Student: The surface this binder covers is a stretch of strands with neighbouring loops and helices, on a Rhizobium protein containing a transposase IS204/IS1001/IS1096/IS1165 zinc-finger domain.
The target sequence is: MDVISASTLSSYANGSYYVKIACAHCRIKRFYDPVDLVQLCGNISVRRIARQFRCEQCNKKDYLTADLVSPPSKELVGMNVRRLVQIRIIRKPVWKDVKL
The starting binder, 74 residues long, is: GSGGSSSEDERIIAGLIEEQLKKLRKYIAQASSARARRLAREIRDVLYTLLAKKSPKLFKKVKEAEEEEEEAAN

Modelled complex:
């Protein structure tokens, strides 16, 4: 059975797993903690995480991919992990003119 | 003849790339060696980049097909 394809982010929160989000076009990548992504996006599948992001360089969503990775200890040394510090909630009003 | 339409060549090349990506995805899922799996992912990422730069519409189509296949598998 392929539990990984059915699993959501919370399934990986207690291990040494990271989510790699990469832009195929610009070839940049970032590593995220699954716990932070649950807080930001909800407990969704890893495949759906890339849809929540834009590439920092080309500002497009179309080329993003996501992988669940478990790097060995040697690769963890010096690896940068992007951590969630704060979620800001911004109220953006939408107005409509109505003729009376 | 020569110069068979460029859109036909692009479809042929697209099919070849898609087949290679399918093979890599299966290998990544089944590989017993962590090193081999990482190398296969690096190769896959190079193919993704080539496709994304040369044929963005095809890249999107390939990604959608991969997502559909993974959803159907479970």
């Amino acid at each position: 059975m392929d539990v990984i394809s059915a699993s959501t982010l919370s399934s990986y929160a207690n291990g040494s797993y990271y989510v790699k989000i990469a832009c195929a076009h610009c070839r940049i990548k970032r590593f995220y903690d699954p716990v932070d992504l649950v807080q930001l996006c909800g407990n969704i599948s890893v495949r759906r995480i890339a849809r929540q992001f834009r590439c920092e360089q080309c500002n497009k969503k179309d080329y993003l991919t996501a992988d669940l990775v478990s790097p060995p200890s040697k690769e963890l040394v010096g690896m940068n992990v992007r951590r969630l510090v704060q979620i800001r909630i911004i109220r953006k009003p939408v107005w409509k003119d109505v003729k009376l | 003849g020569s110069g068979g339409s460029s859109s036909e060549d692009e479809r042929i090349i697209a099919g070849l790339i898609e087949e290679q990506l399918k093979k890599l995805r299966k290998y990544i899922a089944q590989a017993s060696s962590a090193r081999a799996r990482r190398l296969a992912r690096e190769i896959r990422d190079v193919l993704y980049t080539l496709l994304a730069k040369k044929s963005p519409k095809l890249f999107k189509k390939v990604k959608e097909a991969e997502e559909e296949e993974e959803e159907a598998a479970n």
How do they meet?

Tutor: The binder's second and third helices lie across target A24, Y63 and T65, with salt bridges to target K20, D67, R47 and R51. All structures and outcomes here come from computation, not measurement. Each design makes swaps in the parent sequence, the best binder so far, and is compared with it.

Student: Binder A52, in the second helix, rests against target A24 and Y63. Does A52→V leave predicted binding unchanged?

Tutor: No, it goes up sharply, and this becomes the parent sequence. Valine packs against target H25 and Y63, while binder K53 loses H25. The larger, branched side chain probably fills space that alanine leaves empty.

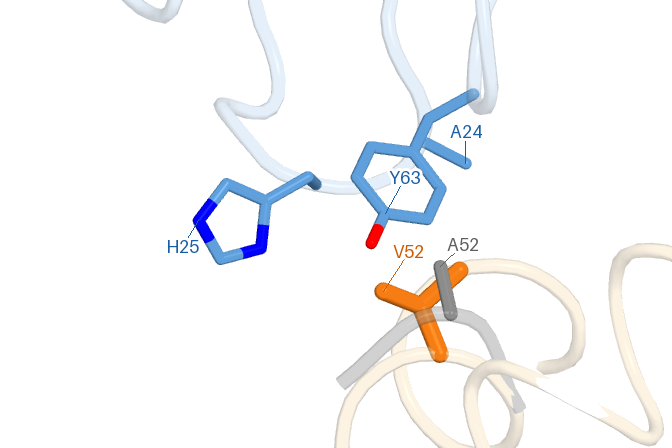
A52→V beside target A24, H25 and Y63, with the old side chain gray, the new one orange and target residues blue. Here and below, any dashes link polar atoms that lie close in one sampled model; the discussion ignores those that don't recur across predictions.

Student: Binder Y48 lies on target T65. In the third helix, F59 lies on target A24 and Y63, and K63 hydrogen-bonds to the backbone of target K61 and L64. Which way does Y48→H + F59→L + K63→Q move predicted binding?

Tutor: Steeply downward. No reliable pose emerges, so there are no new contacts to read, and no single swap can be blamed.

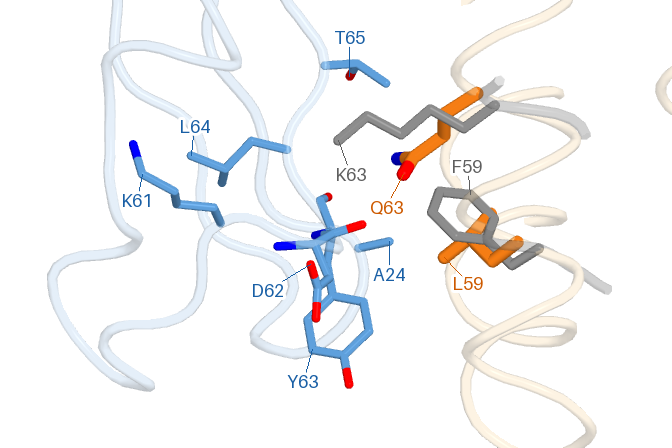
K63→Q and F59→L with target A24, K61, D62, Y63, L64 and T65.

Student: Suppose only those backbone bonds are at stake. If K63→E were built, would it be expected to beat the parent sequence?

Tutor: Probably not; it would fall far short. Glutamate only grazes target R47, D62 and L64, and new bonds from binder D45 to target R27 and binder E66 to target R47 don't compensate. Lysine can donate hydrogen bonds to backbone carbonyls and a carboxylate cannot, which likely explains the loss.

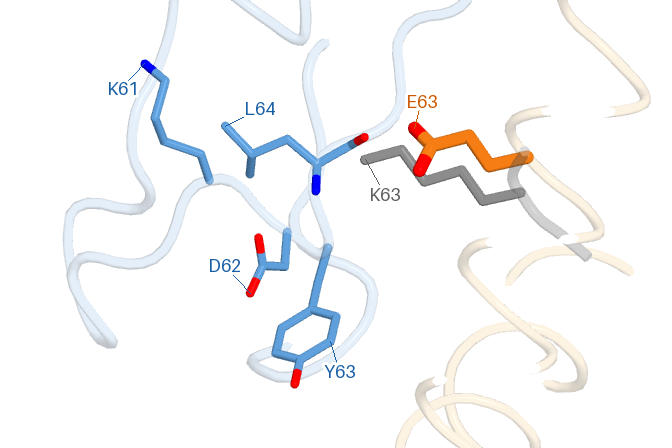
K63→E near target K61, D62, Y63 and L64.

Student: Also in the third helix, P56 brushes target Y63 and E67 forms a salt bridge with target R51. Does P56→F + E67→R leave modelled binding unchanged?

Tutor: No, it drops a long way. Phenylalanine packs on target D62 and Y63, but the new arginine sits near target R51. Turning attraction into repulsion is a plausible cause, though losing proline may matter too.

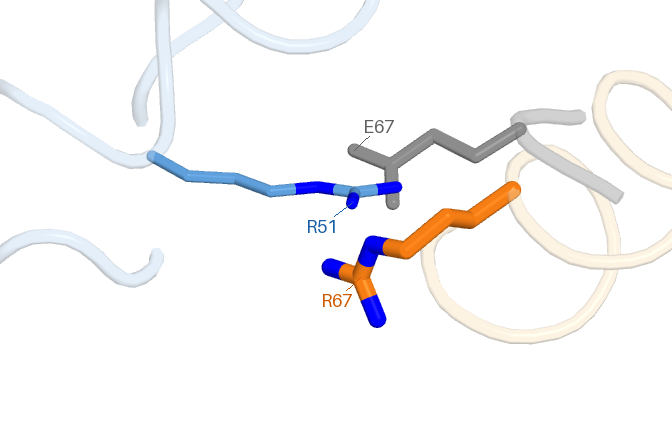
E67→R next to target R51.

Student: Binder loop residue S32 and second-helix A40 have no steady target contact, and R41 skims target D67, L68 and V69. What direction is predicted for S32→K + A40→L + R41→V?

Tutor: Downward. The lysine and leucine find no lasting partner, and valine only brushes target K20. Such faint contacts don't explain the decline.

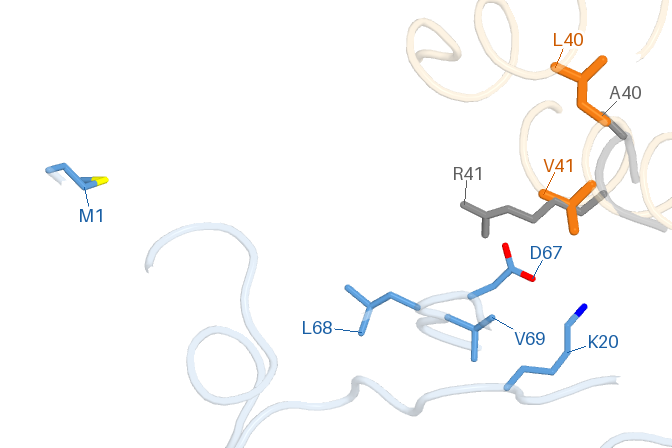
R41→V and A40→L with target M1, K20, D67, L68 and V69.

Student: Back to binder F59, against target A24 and Y63. Would F59→L by itself be expected to outdo the parent sequence?

Tutor: Probably not; it would trail badly. Again no trustworthy pose appears, so this swap alone is enough to unsettle the model. Leucine is hydrophobic too, which suggests the site needs the ring's size and flat shape.

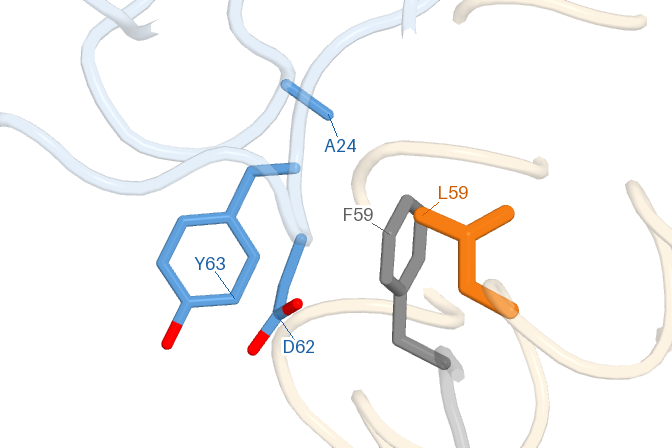
F59→L beside target A24, D62 and Y63.

Student: Binder P56 has its light touch on target Y63, and E71, late in the third helix, has no steady partner. Does P56→R + E71→K leave predicted binding where it is?

Tutor: No, it goes down. Arginine packs against target Y63 and hydrogen-bonds to it, but also approaches the like-charged target K60, while the binder's own K60 loses its packing on target D62. The new lysine has no steady contact. Charge repulsion may outweigh the added bond.

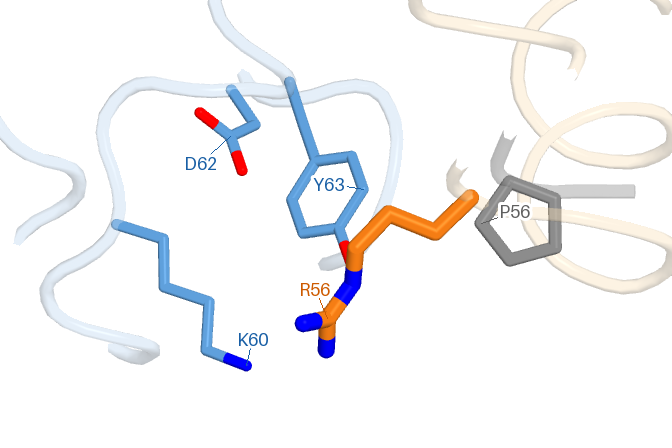
P56→R among target K60, D62 and Y63.

Student: Binder R37, in the second helix, has no stable contact, and binder K60 forms a salt bridge with target D62. Which way does computed binding go with R37→F + K60→R?

Tutor: Neither way to speak of, so the parent sequence stays. Phenylalanine finds no partner, and binder R41 gains a bridge to target D67. Arginine keeps the bridge to target D62, so either positive side chain seems to serve.

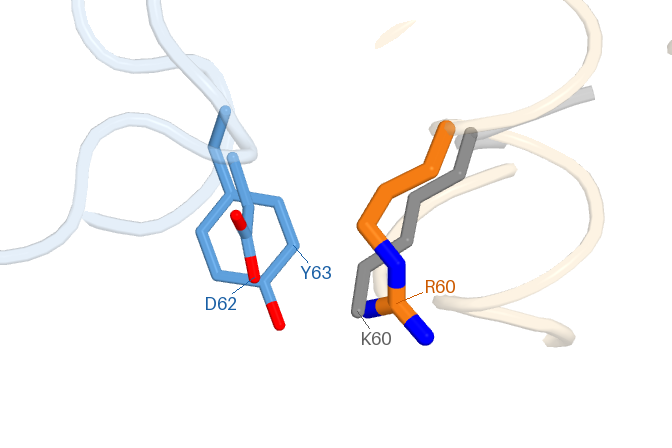
K60→R beside target D62 and Y63.

Student: Neither binder A34, early in the second helix, nor E69, in the third, touches the target steadily. Would A34→F + E69→L be expected to beat the parent sequence?

Tutor: Most likely, yes, and both swaps carry forward. Phenylalanine reaches target S70, P71, P72 and E75, and binder R41 bridges to target D67. Leucine stays out of contact. Aromatic rings pack well against prolines, so F34 is the likelier contributor, though it isn't isolated.

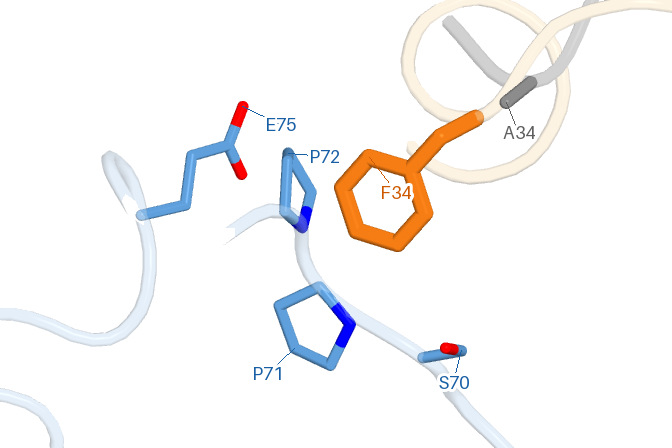
A34→F with target S70, P71, P72 and E75.

Student: Binder F34 now covers that patch, and mid-helix T49 hydrogen-bonds to target R27 and the backbone of target A24. Does F34→L + T49→S leave predicted binding unchanged?

Tutor: No, it falls. Leucine loses the patch, and serine keeps the bond to target A24 but only packs on R27. The pose shifts and binder R41 loses target D67. Both side chains shrink, so reduced packing at either could be responsible.

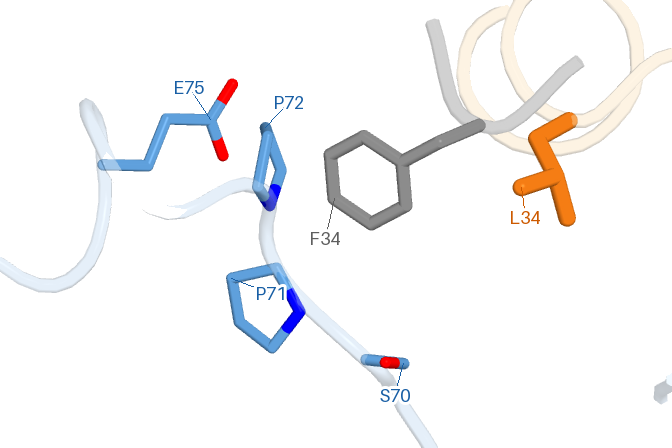
F34→L near target S70, P71, P72 and E75.

Student: Binder I28, in the first helix, and L69 lack steady contacts, while T49 holds target A24 and R27. What is the predicted direction for I28→R + T49→A + L69→E?

Tutor: Strongly downward. Alanine hardly reaches those two residues, the binder moves, and its F34 leaves target P71, P72 and E75. The arginine and glutamate make no steady contact. Stripping position 49 is a likely cause, although losing I28 might also disturb the binder's fold.

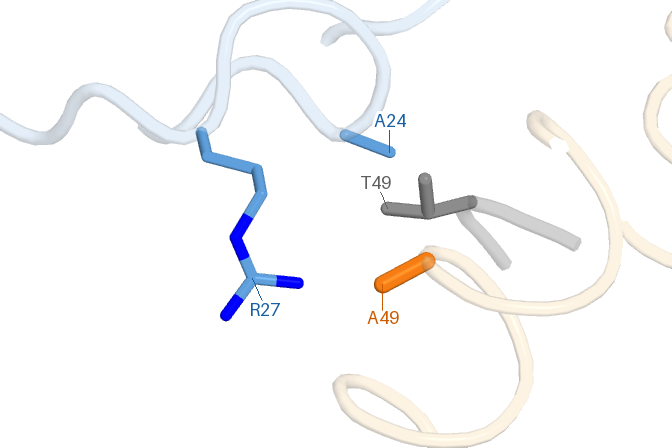
T49→A beside target A24 and R27.

Student: Second-helix R38 forms a salt bridge with target E75, and T49 still has its hydrogen bonds. Would R38→Q + T49→I be expected to surpass the parent sequence?

Tutor: Probably not; they'd be about even, so neither swap is kept. Glutamine packs on target V69 and bonds to the backbone of S70, and isoleucine packs on target A24 and R27. The pose shifts, taking binder F34 to target Y17, L68 and V69. New packing may offset the lost polar contacts.

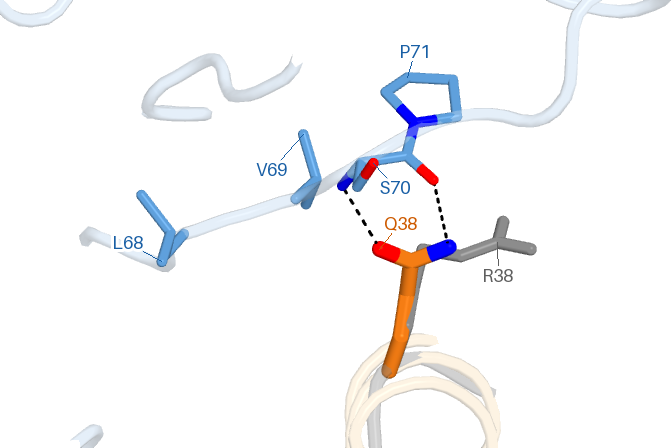
R38→Q with target L68, V69, S70 and P71, the old binder overlaid on the new pose.

Student: First-helix A29 has no steady contact, binder K63 bonds to the backbone of target K61 and L64, and binder E70 lies against target R47. Does A29→L + K63→Y + E70→W leave modelled binding unchanged?

Tutor: No, it goes far down. Tyrosine bonds to the backbone of target R47 and A66 and packs on A50 and T65. Tryptophan rests on target R47, leucine finds nothing, and binder K60 loses its packing on target D62. The new contacts don't explain such a drop, but it fits a preference for lysine at binder position 63.

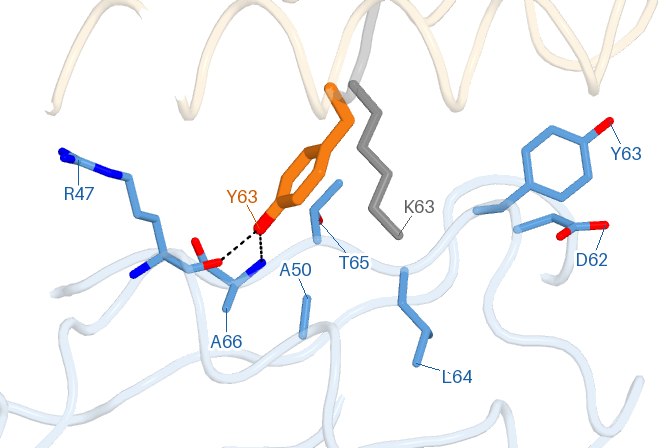
K63→Y among target R47, A50, D62, Y63, L64, T65 and A66.

Student: Binder A29 is free, R41 bridges to target D67 and bonds to the backbone of L68, and T49 bonds to target A24 and R27. Which way does A29→I + R41→I + T49→I send predicted binding?

Tutor: Upward, and all three join the parent sequence. I29 packs on target M1 and D2, I41 on target D67, and I49 on target A24 and R27. In the shifted pose, binder F34 trades the prolines for target I4, Y17 and L68. Broader nonpolar packing probably helps, but the swaps share the credit.

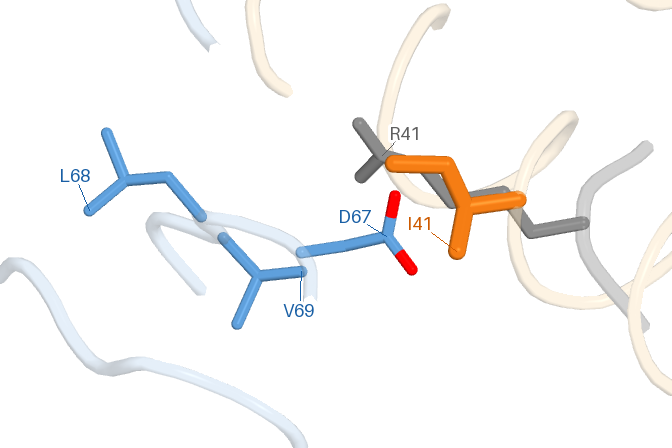
R41→I beside target D67, L68 and V69.

Student: Binder I29 now meets target M1 and D2, and A73, ending the third helix, meets target M1. Binder R37 bridges to target D2, packs on I4 and bonds to the backbone of L68. Would I29→L + R37→K + A73→L be expected to beat the parent sequence?

Tutor: Probably not; it would fall well short. None of the new side chains holds a steady contact, and binder R38 loses target P71. The target's N-terminus seems to need a close fit, since even similar side chains lose it, though the culprit is unclear.

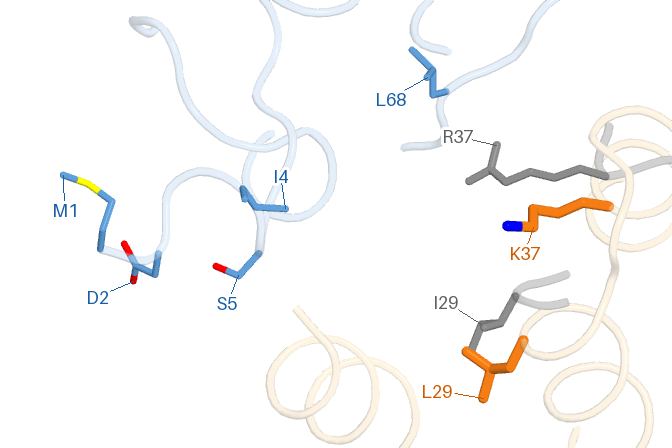
R37→K and I29→L with target M1, D2, I4, S5 and L68.

Student: Binder I41 sits on target D67, I49 sits on target A24 and R27, and E70 forms a salt bridge with target R47. Does I41→H + I49→Y + E70→W leave predicted binding unchanged?

Tutor: No, it drops heavily. Histidine just grazes target D67, tyrosine packs on target H25 and R27, and tryptophan touches target R47 without a bridge. The pose moves, pulling binder I29 off target M1 and D2 and returning F34 to the prolines. The bulky rings may prevent the earlier seating.

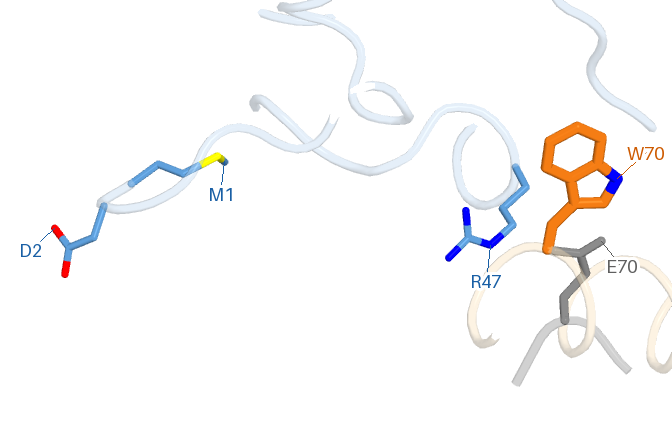
E70→W with target M1, D2 and R47.

Student: Which design comes out best overall?

Tutor: The one carrying A29→I + A34→F + R41→I + T49→I + A52→V + E69→L. It has a confidently modelled interface and is predicted to bind far better than the start.
Its sequence is: GSGGSSSEDERIIAGLIEEQLKKLRKYIIQASSFRARRLAIEIRDVLYILLVKKSPKLFKKVKEAEEELEEAAN

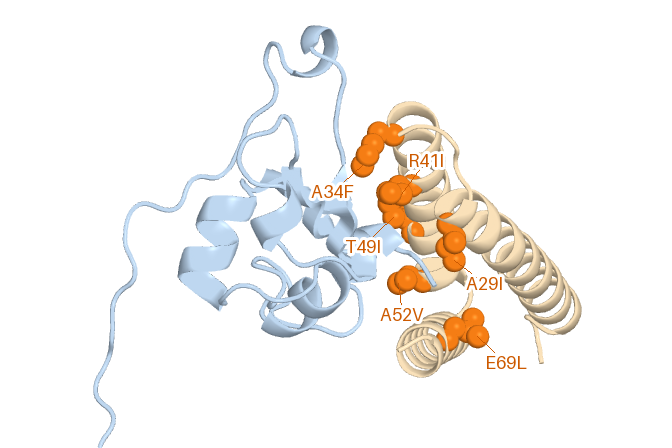
The whole final complex, with the target pale blue, the binder pale orange and side chains that differ from the start as orange spheres.

Student: So what does this target want from a binder?

Tutor: The predictions favor snug hydrophobic packing around target A24, H25 and Y63, with valine at binder position 52 and phenylalanine at 59. They also favor lysine at 63, although it makes no steady contact in the final model. Those three preferences rest on single swaps.

With less certainty, they favor a binder ring at 34 against target I4, Y17 and L68, and isoleucines at 29, 41 and 49. Around this packing, the best design pairs opposite charges: binder R37 with target D2, R38 with E75, R44 with D67, D45 with K20, K60 with D62, E70 with R47 and E71 with R51.

On the binder, the predictions argue against leucine at 59 and glutamate at 63. From combined swaps, they also caution against shrinking 34 or 49, putting large rings at 49 or 70, and placing positive charges beside target R51 or K60.